The target was a toxin of the RelE/ParE family, part of a type II toxin-antitoxin system from Flavobacteriia. The binding site lay mostly on its helices, with a small contribution from a strand, and included both hydrophobic and acidic side chains.

Target sequence: MKSFSIRVLKSAVADLDEAYEYYTDINPKLGERFIKIVNATINDLKKYPYYQIRYDSFRMKVINKFPYVIHYTLDEKKQIVFIYGIRNSYQNPKKYPKV

Starting binder, a 119-residue nanobody: EVQLVESGGGLVQPGGSLRLSCAASGFIDGVYKDSWVRQAPGKGLEWVSYIMRSGRGMNYADSVKGRFTISRDNSKNTLYLQMNSLRAEDTASYYCARYFLLLGEPWVWGQGTLVTVSS

The predicted pose of the binder on its target:
């Protein structure tokens, strides 16, 4: 079974740090749960990244039980998933990641 | 790959202060948090403190809370531990460690720096 490599871009790193800090400040166990589910979601993308393109070249994957969405692009020839953002589900689409 | 190098350890009297540094080099991207961990002679590893990559989200073990301060300077890729009001029980090898948060990446550890608190 082929799997994709993952590249988490600087914008997604910043998003993740912010979200993780937010949940950890509420409750350290909540921060741990958030990261666990983020990891599970990314691991699913390593195996099955072919979700529908939603805007430009971006695809979106909902993070289960948290109001966040992974915004990513896919390089099928190089087998790379580029994670551009981890954004609140209620975010204004005009503020979505751009290539 | 990332390399972590600690410095600043030494001999200090009880009540004294030391500042440890941990310089990061090599690949510095990714999603991670940085920690100080210590090991007293003949004992297991004890987590001391962590800091998020952003410089926020600091946390401390109860044994050091109020006496130690973790910080970072991302322009220098360096992590710091300011240790004040040192006690004999703080004697240990101090390690910086980077834990990558995504997809179970392993810890990266420095070589350690020895802190001895003695009269």
């Amino acid at each position: 079974m082929k799997s994709f490599s993952i590249r988490v871009l600087k914008s997604a790193v910043a998003d993740l740090d912010e979200a993780y800090e937010y949940y950890t400040d509420i409750n350290p166990k909540l921060g741990e749960r958030f990261i666990k589910i983020v990891n599970a979601t990314i691991n699913d993308l390593k195996k099955y990244p072919y979700y529908q393109i939603r805007y430009d070249s971006f695809r979106m994957k909902v993070i289960n039980k948290f109001p966040y969405v992974i915004h990513y692009t896919l390089d099928e020839k190089k087998q790379i998933v580029f994670i551009y953002g981890i954004r609140n589900s209620y975010q204004n689409p005009k503020k979505y990641p751009k290539v | 790959e990332v390399q972590l190098v600690e410095s600043g350890g030494g001999l200090v009297q009880p009540g004294g202060s030391l500042r440890l540094s941990c310089a990061a080099s090599g690949f510095i991207d990714g999603v991670y948090k940085d920690s100080w961990v210590r090991q007293a002679p003949g004992k297991g590893l004890e987590w001391v403190s962590y800091i998020m990559r952003s410089g926020r989200g600091m946390n401390y073990a109860d044994s050091v809370k109020g006496r130690f301060t973790i910080s970072r300077d991302n322009s220098k890729n360096t992590l710091y531990l300011q240790m004040n009001s040192l006690r004999a029980e703080d004697t240990a090898s101090y390690y910086c460690a980077r834990y990558f948060l995504l997809l179970g990446e392993p810890w990266v550890w420095g070589q350690g720096t020895l802190v001895t608190v003695s009269s």

Binding was never measured, and every structure and outcome described here was computed. Residues are numbered sequentially along each chain, not by an antibody scheme.

At the start, all three of the nanobody's binding loops (CDRs) reached the target. Val31 in CDR1 lay against target Val13 and Leu16, and Met52 in CDR2 against target Tyr20. In CDR3, Leu101, Leu102 and Leu103 covered target Ile6, Val8, Leu16, Ile35 and Ile42, with the outer leucines making backbone hydrogen bonds to target Asn39. Each round mutated the best design so far, called the baseline.

## Round 1: L101T

Binder Leu101 rested on target Ile35 and made a backbone hydrogen bond to target Asn39. Taken alone, L101T was predicted to weaken binding, and it was dropped. The variant could not be placed reliably on the target. Threonine is shorter and more polar than leucine, so it probably covered the hydrophobic surface poorly.

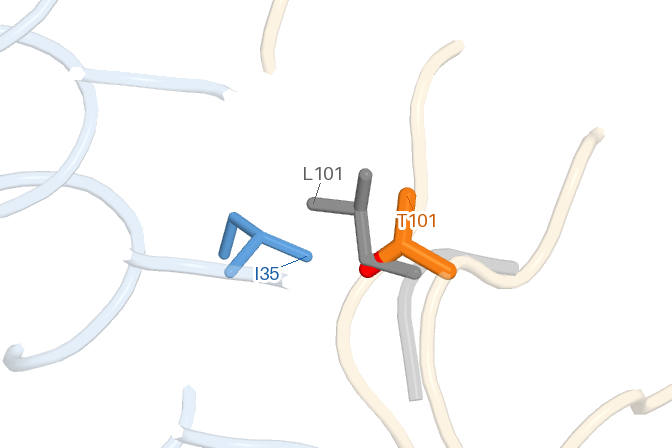
L101T with target Ile35, showing the old side chain in gray, the new one in orange and the target residue in blue. Throughout, dashed lines are the polar contacts of just the one model drawn; the text goes by what most predictions agree on, which may be fewer bonds.

## Round 2: Y32N

Tyr32, in the binder's CDR1, had no consistent contact with the target. The Y32N variant was predicted to associate less readily than the baseline and was set aside. Its position on the target was uncertain. No lost contact explained this, though the large ring may have supported the binder's own loops.

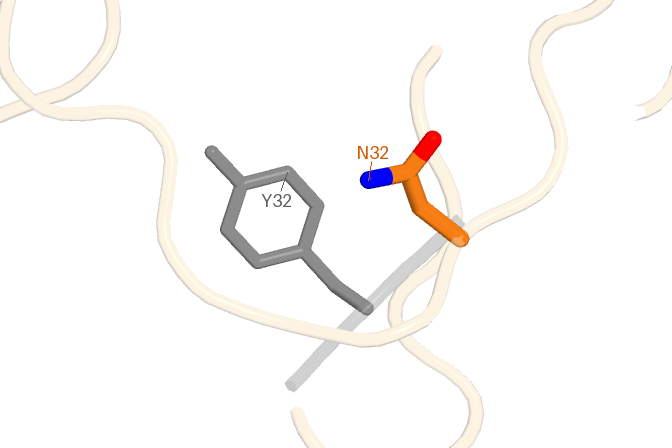
Y32N, with no target residue near enough to draw.

## Round 3: K33L

Binder Lys33, also in CDR1, only grazed target Tyr20. K33L brought no predicted gain or loss, so lysine stayed. The leucine packed against that tyrosine, while binder Asp29 met target Val13 and binder Arg53 formed a salt bridge with target Asp17. Additional contacts did not by themselves make a better design.

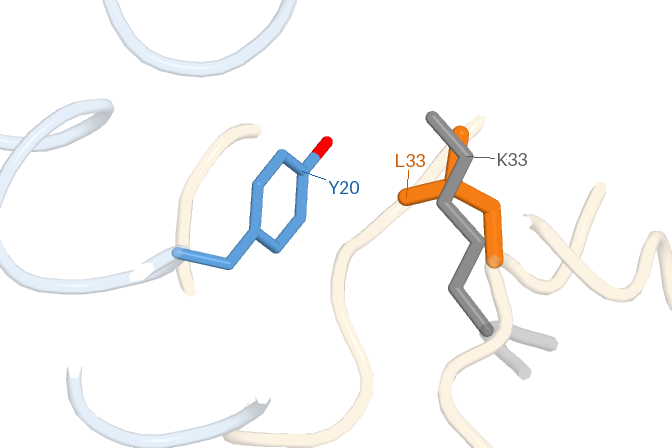
K33L beside target Tyr20.

## Round 4: V31S

Binder Val31 lay against target Val13 and Leu16. On its own, V31S was expected to leave binding about as tight as the baseline's, and it was not adopted. Serine hydrogen-bonded to target Asp17 instead, plausibly making up for the lost packing at a spot where hydrophobic and polar surfaces met.

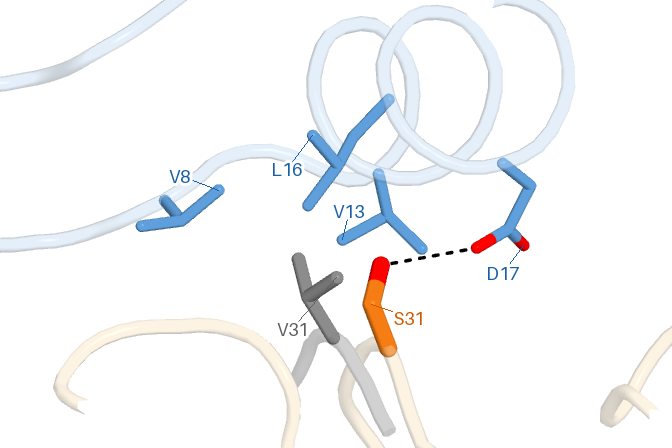
V31S among target Val8, Val13, Leu16 and Asp17.

## Round 5: Y32D

Y32D put a small acidic residue in place of binder Tyr32, which had no regular partner on the target. Modelled association was less favorable than the baseline's, so tyrosine remained. No dependable bound arrangement emerged. As with asparagine, losing the ring may have unsettled the loop.

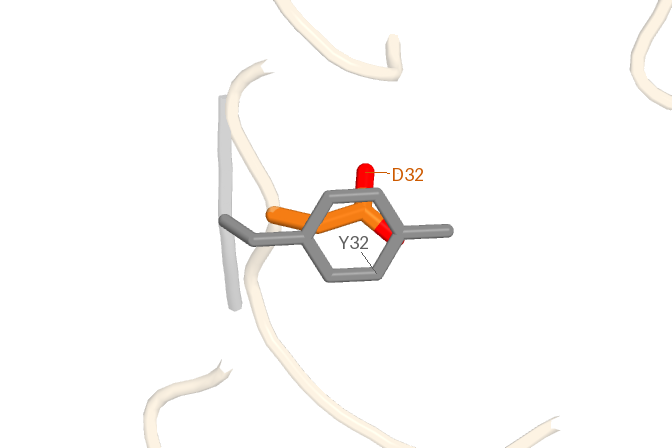
Y32D, with the variant laid onto the earlier design's pose and no target residue close enough to draw.

## Round 6: L102R

Binder Leu102, in CDR3, sat against target Val8 and Leu16. The L102R variant was dropped, as it was predicted to bind worse. Its placement was too uncertain to assign contacts. Burying a charge costs favorable interactions with water, and this hydrophobic patch probably offered arginine little in return.

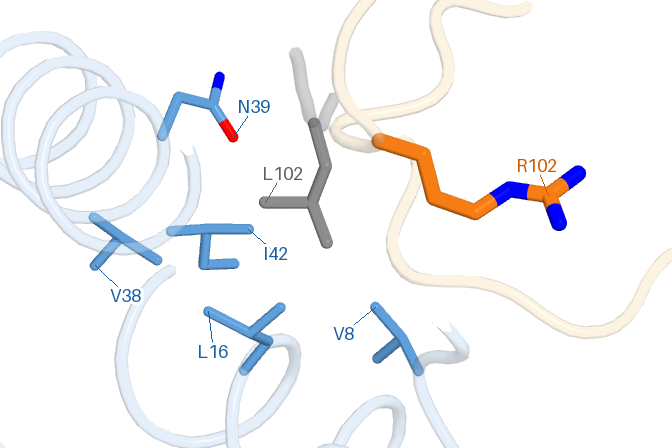
L102R with target Val8, Leu16, Val38, Asn39 and Ile42.

## Round 7: L102Y

L102Y placed an aromatic ring where binder Leu102 met target Val8 and Leu16. Taken alone, it was predicted to loosen binding, and leucine was retained. Again the complex had no reliable arrangement. Since tyrosine is uncharged, size or shape probably mattered here too.

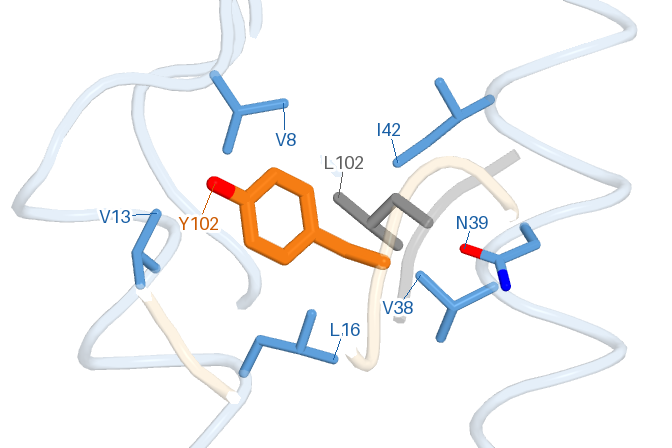
L102Y with target Val8, Val13, Leu16, Val38, Asn39 and Ile42.

## Round 8: R53K

Arg53, in the binder's CDR2, brushed target Val13 and Asp17. The R53K variant was predicted to associate more readily and became the baseline. Lysine packed against target Asp17 and formed a salt bridge with it. Both side chains are positive, so the benefit probably came from geometry, with the slimmer lysine fitting better beside the carboxylate.

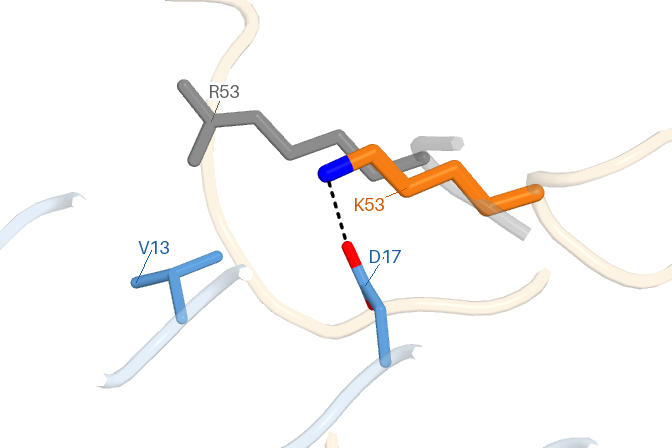
R53K near target Val13 and Asp17.

## Round 9: G57V

Binder Gly57, in CDR2, made no lasting contact with the target. G57V was a keeper, with better predicted binding, and joined R53K in the baseline. Valine packed against target Glu21 and Asp25, and binder Tyr50 reached target Thr24, although binder Ser54 lost a backbone hydrogen bond to target Glu21. Even acidic residues have carbon atoms to pack against, and replacing a flexible glycine may also have steadied the loop.

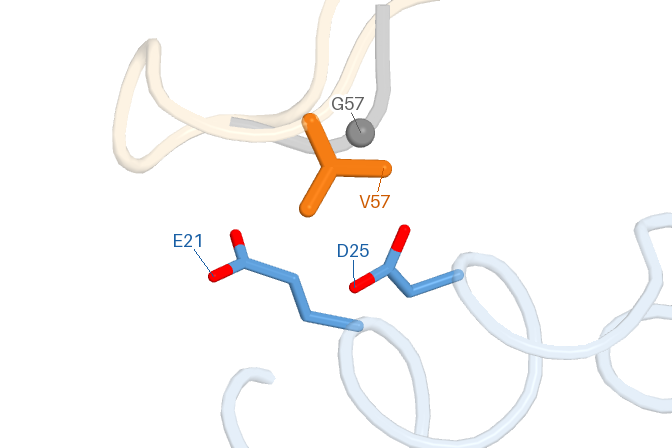
G57V with target Glu21 and Asp25, the old binder laid onto the new pose.

## Round 10: V57T

The binder's new Val57 rested on target Glu21 and Asp25. By itself, V57T was expected to leave affinity about the same, so valine stayed. Threonine gave up the contact with target Asp25 but both packed against and hydrogen-bonded to target Glu21. The position seemed to suit a small branched side chain, whether polar or not.

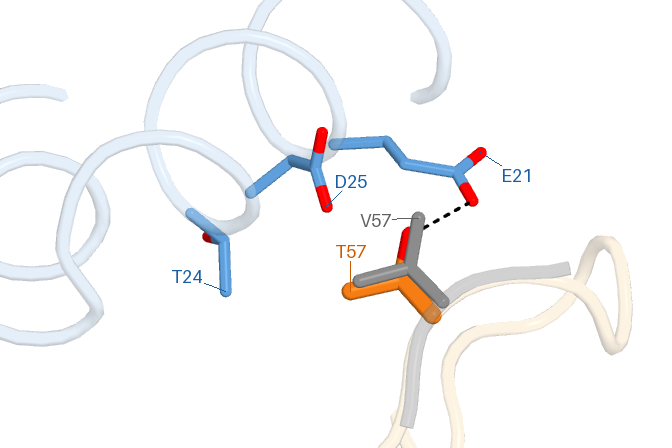
V57T with target Glu21, Thr24 and Asp25.

## Round 11: L102M

L102M kept a hydrophobic side chain where binder Leu102 touched target Val8 and Leu16. The variant was computed to associate less readily than the baseline and was discarded. Methionine contacted target Leu16 and Asn39 but no longer Val8. Together with arginine and tyrosine, this suggested that the patch favored leucine's compact, branched shape.

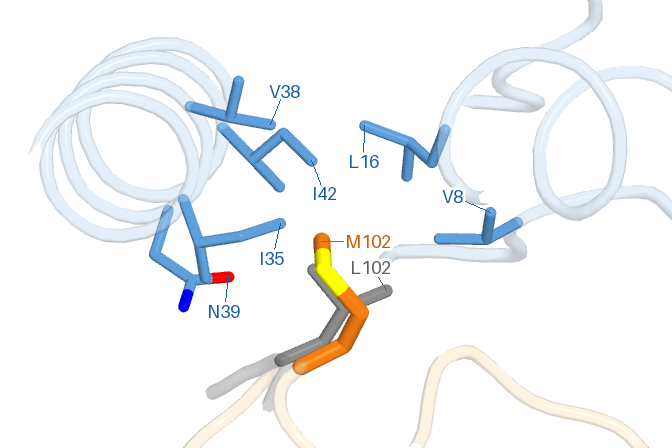
L102M among target Val8, Leu16, Ile35, Val38, Asn39 and Ile42.

## Round 12: Y32I

In this baseline, binder Tyr32 lightly touched target Asp17. Y32I was dropped, with far worse predicted binding. Isoleucine made the same glancing contact, so the interface did not explain the loss. Polar, acidic and hydrophobic replacements had all fared worse, consistent with a structural role for tyrosine within the binder.

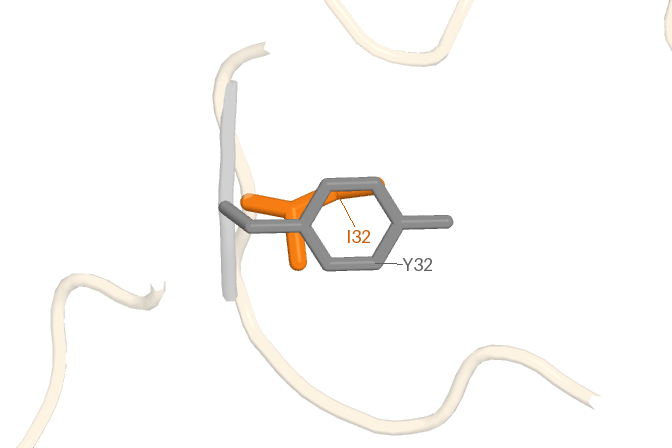
Y32I, with no target residue within drawing distance.

## Round 13: S54N

Binder Ser54, in CDR2, hydrogen-bonded to target Glu21. Taken alone, S54N was predicted to weaken binding and was not kept. Asparagine packed against that glutamate and made a backbone hydrogen bond to it, while binder Val57 lost contact with it. The larger side chain may have crowded its neighbor.

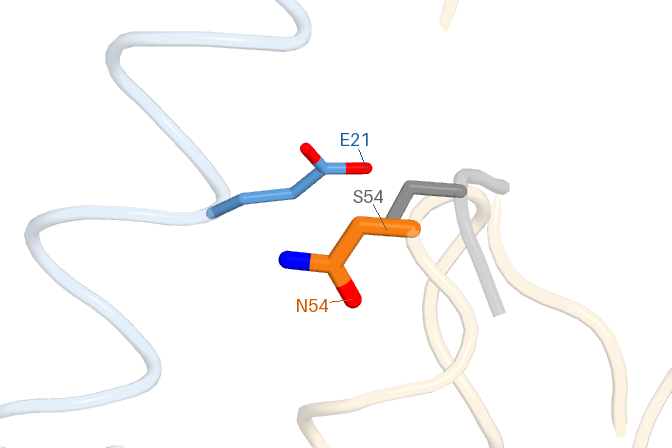
S54N beside target Glu21.

## Round 14: S54Y

S54Y put a much bulkier residue in place of binder Ser54, the hydrogen-bond partner of target Glu21. The variant was predicted to associate less readily than the baseline, so serine stayed. Tyrosine instead packed against and hydrogen-bonded to target Asp17, while binder Arg56 met target Glu21. As with asparagine, extra bulk probably disturbed a fit that suited serine.

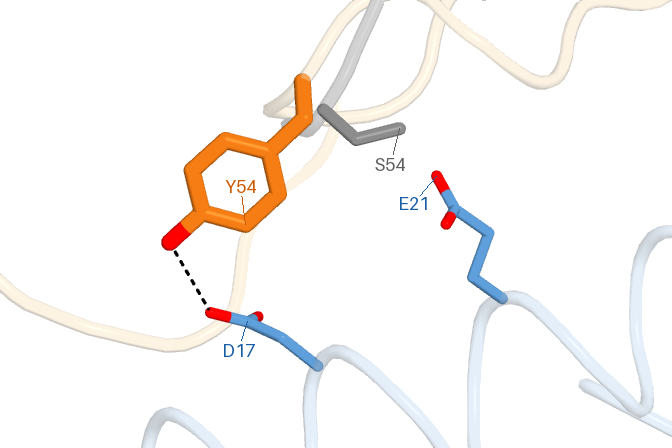
S54Y with target Asp17 and Glu21.

## Round 15: L101F

Binder Leu101 now lay against target Tyr20 and Ile35, keeping its backbone hydrogen bond to target Asn39. L101F was rejected, since it was predicted to bind worse. Phenylalanine preserved those contacts, but binder Val31 lost its packing against target Val13. The ring may have fitted less comfortably, though the contacts gave no firm explanation.

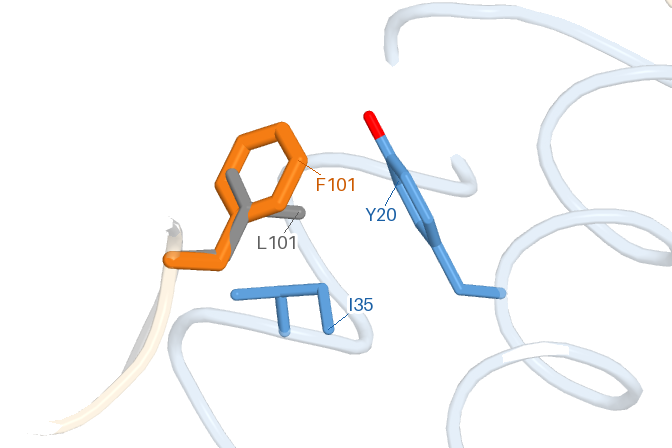
L101F with target Tyr20 and Ile35.

## Round 16: P106R

Pro106, in the binder's CDR3, had no persistent contact with the target. On its own, P106R was predicted to tighten binding, and it entered the baseline. Arginine had no steady contact either, but binder Lys33 gained a salt bridge to target Glu32, binder Tyr50 met target Pro28, and binder Val31 traded target Val13 for Tyr20. The effect was probably indirect, perhaps because removing proline's backbone constraint let the binder settle differently.

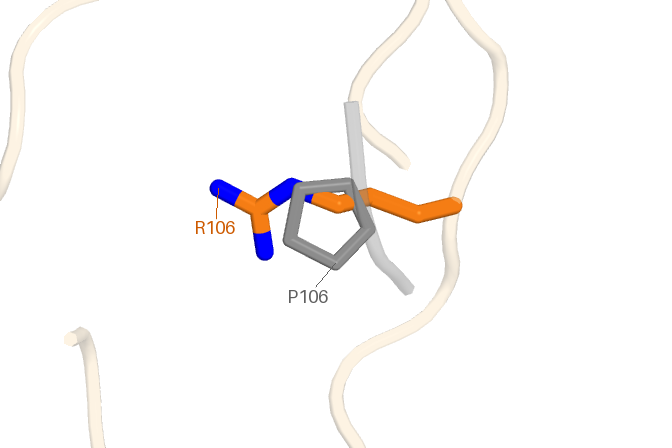
P106R, with the old binder laid onto the new pose and no target residue close enough to draw.

## The resulting design

The best design was R53K/G57V/P106R. It was predicted to bind far better than the starting nanobody, and its interface was modelled with confidence.

Final sequence: EVQLVESGGGLVQPGGSLRLSCAASGFIDGVYKDSWVRQAPGKGLEWVSYIMKSGRVMNYADSVKGRFTISRDNSKNTLYLQMNSLRAEDTASYYCARYFLLLGERWVWGQGTLVTVSS

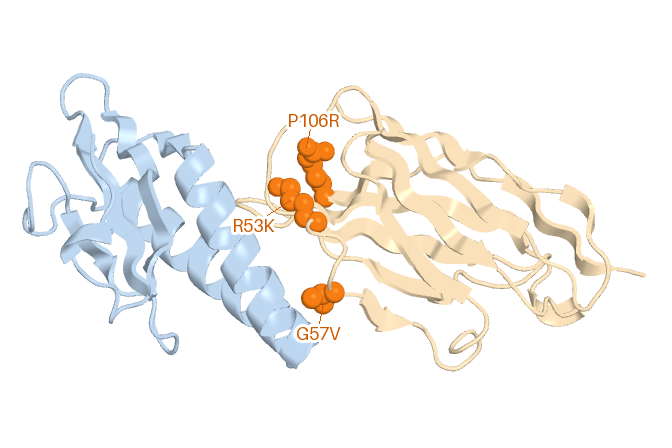
The whole final complex, with the target in pale blue, the binder in pale orange and the R53K/G57V/P106R side chains as orange spheres.

The predictions favored a hydrophobic CDR3 anchor, with leucines at binder positions 101 to 103 covering target Ile6, Val8, Leu16, Tyr20, Ile35 and Ile42, backed by backbone hydrogen bonds to target Asn39. Leucine outperformed every replacement tried at 101 and 102, while 103 was never varied.

Along the target's acidic stretch of Asp17, Glu21 and Asp25, they favored lysine at binder position 53, a small hydrogen-bonding serine at 54, and valine or threonine at 57. Binder Tyr50 and Met52, neither of them mutated, together covered target Tyr20, Glu21, Thr24 and Pro28. Binder positions 31 and 33 also contributed, and tolerated serine and leucine respectively, although both were tested before Lys33 paired with target Glu32.

Away from the main contacts, the predictions preferred tyrosine at binder position 32 and arginine over proline at 106. They argued against removing that tyrosine, enlarging Ser54, or exchanging Leu101 or Leu102 for polar, charged or differently shaped hydrophobic side chains.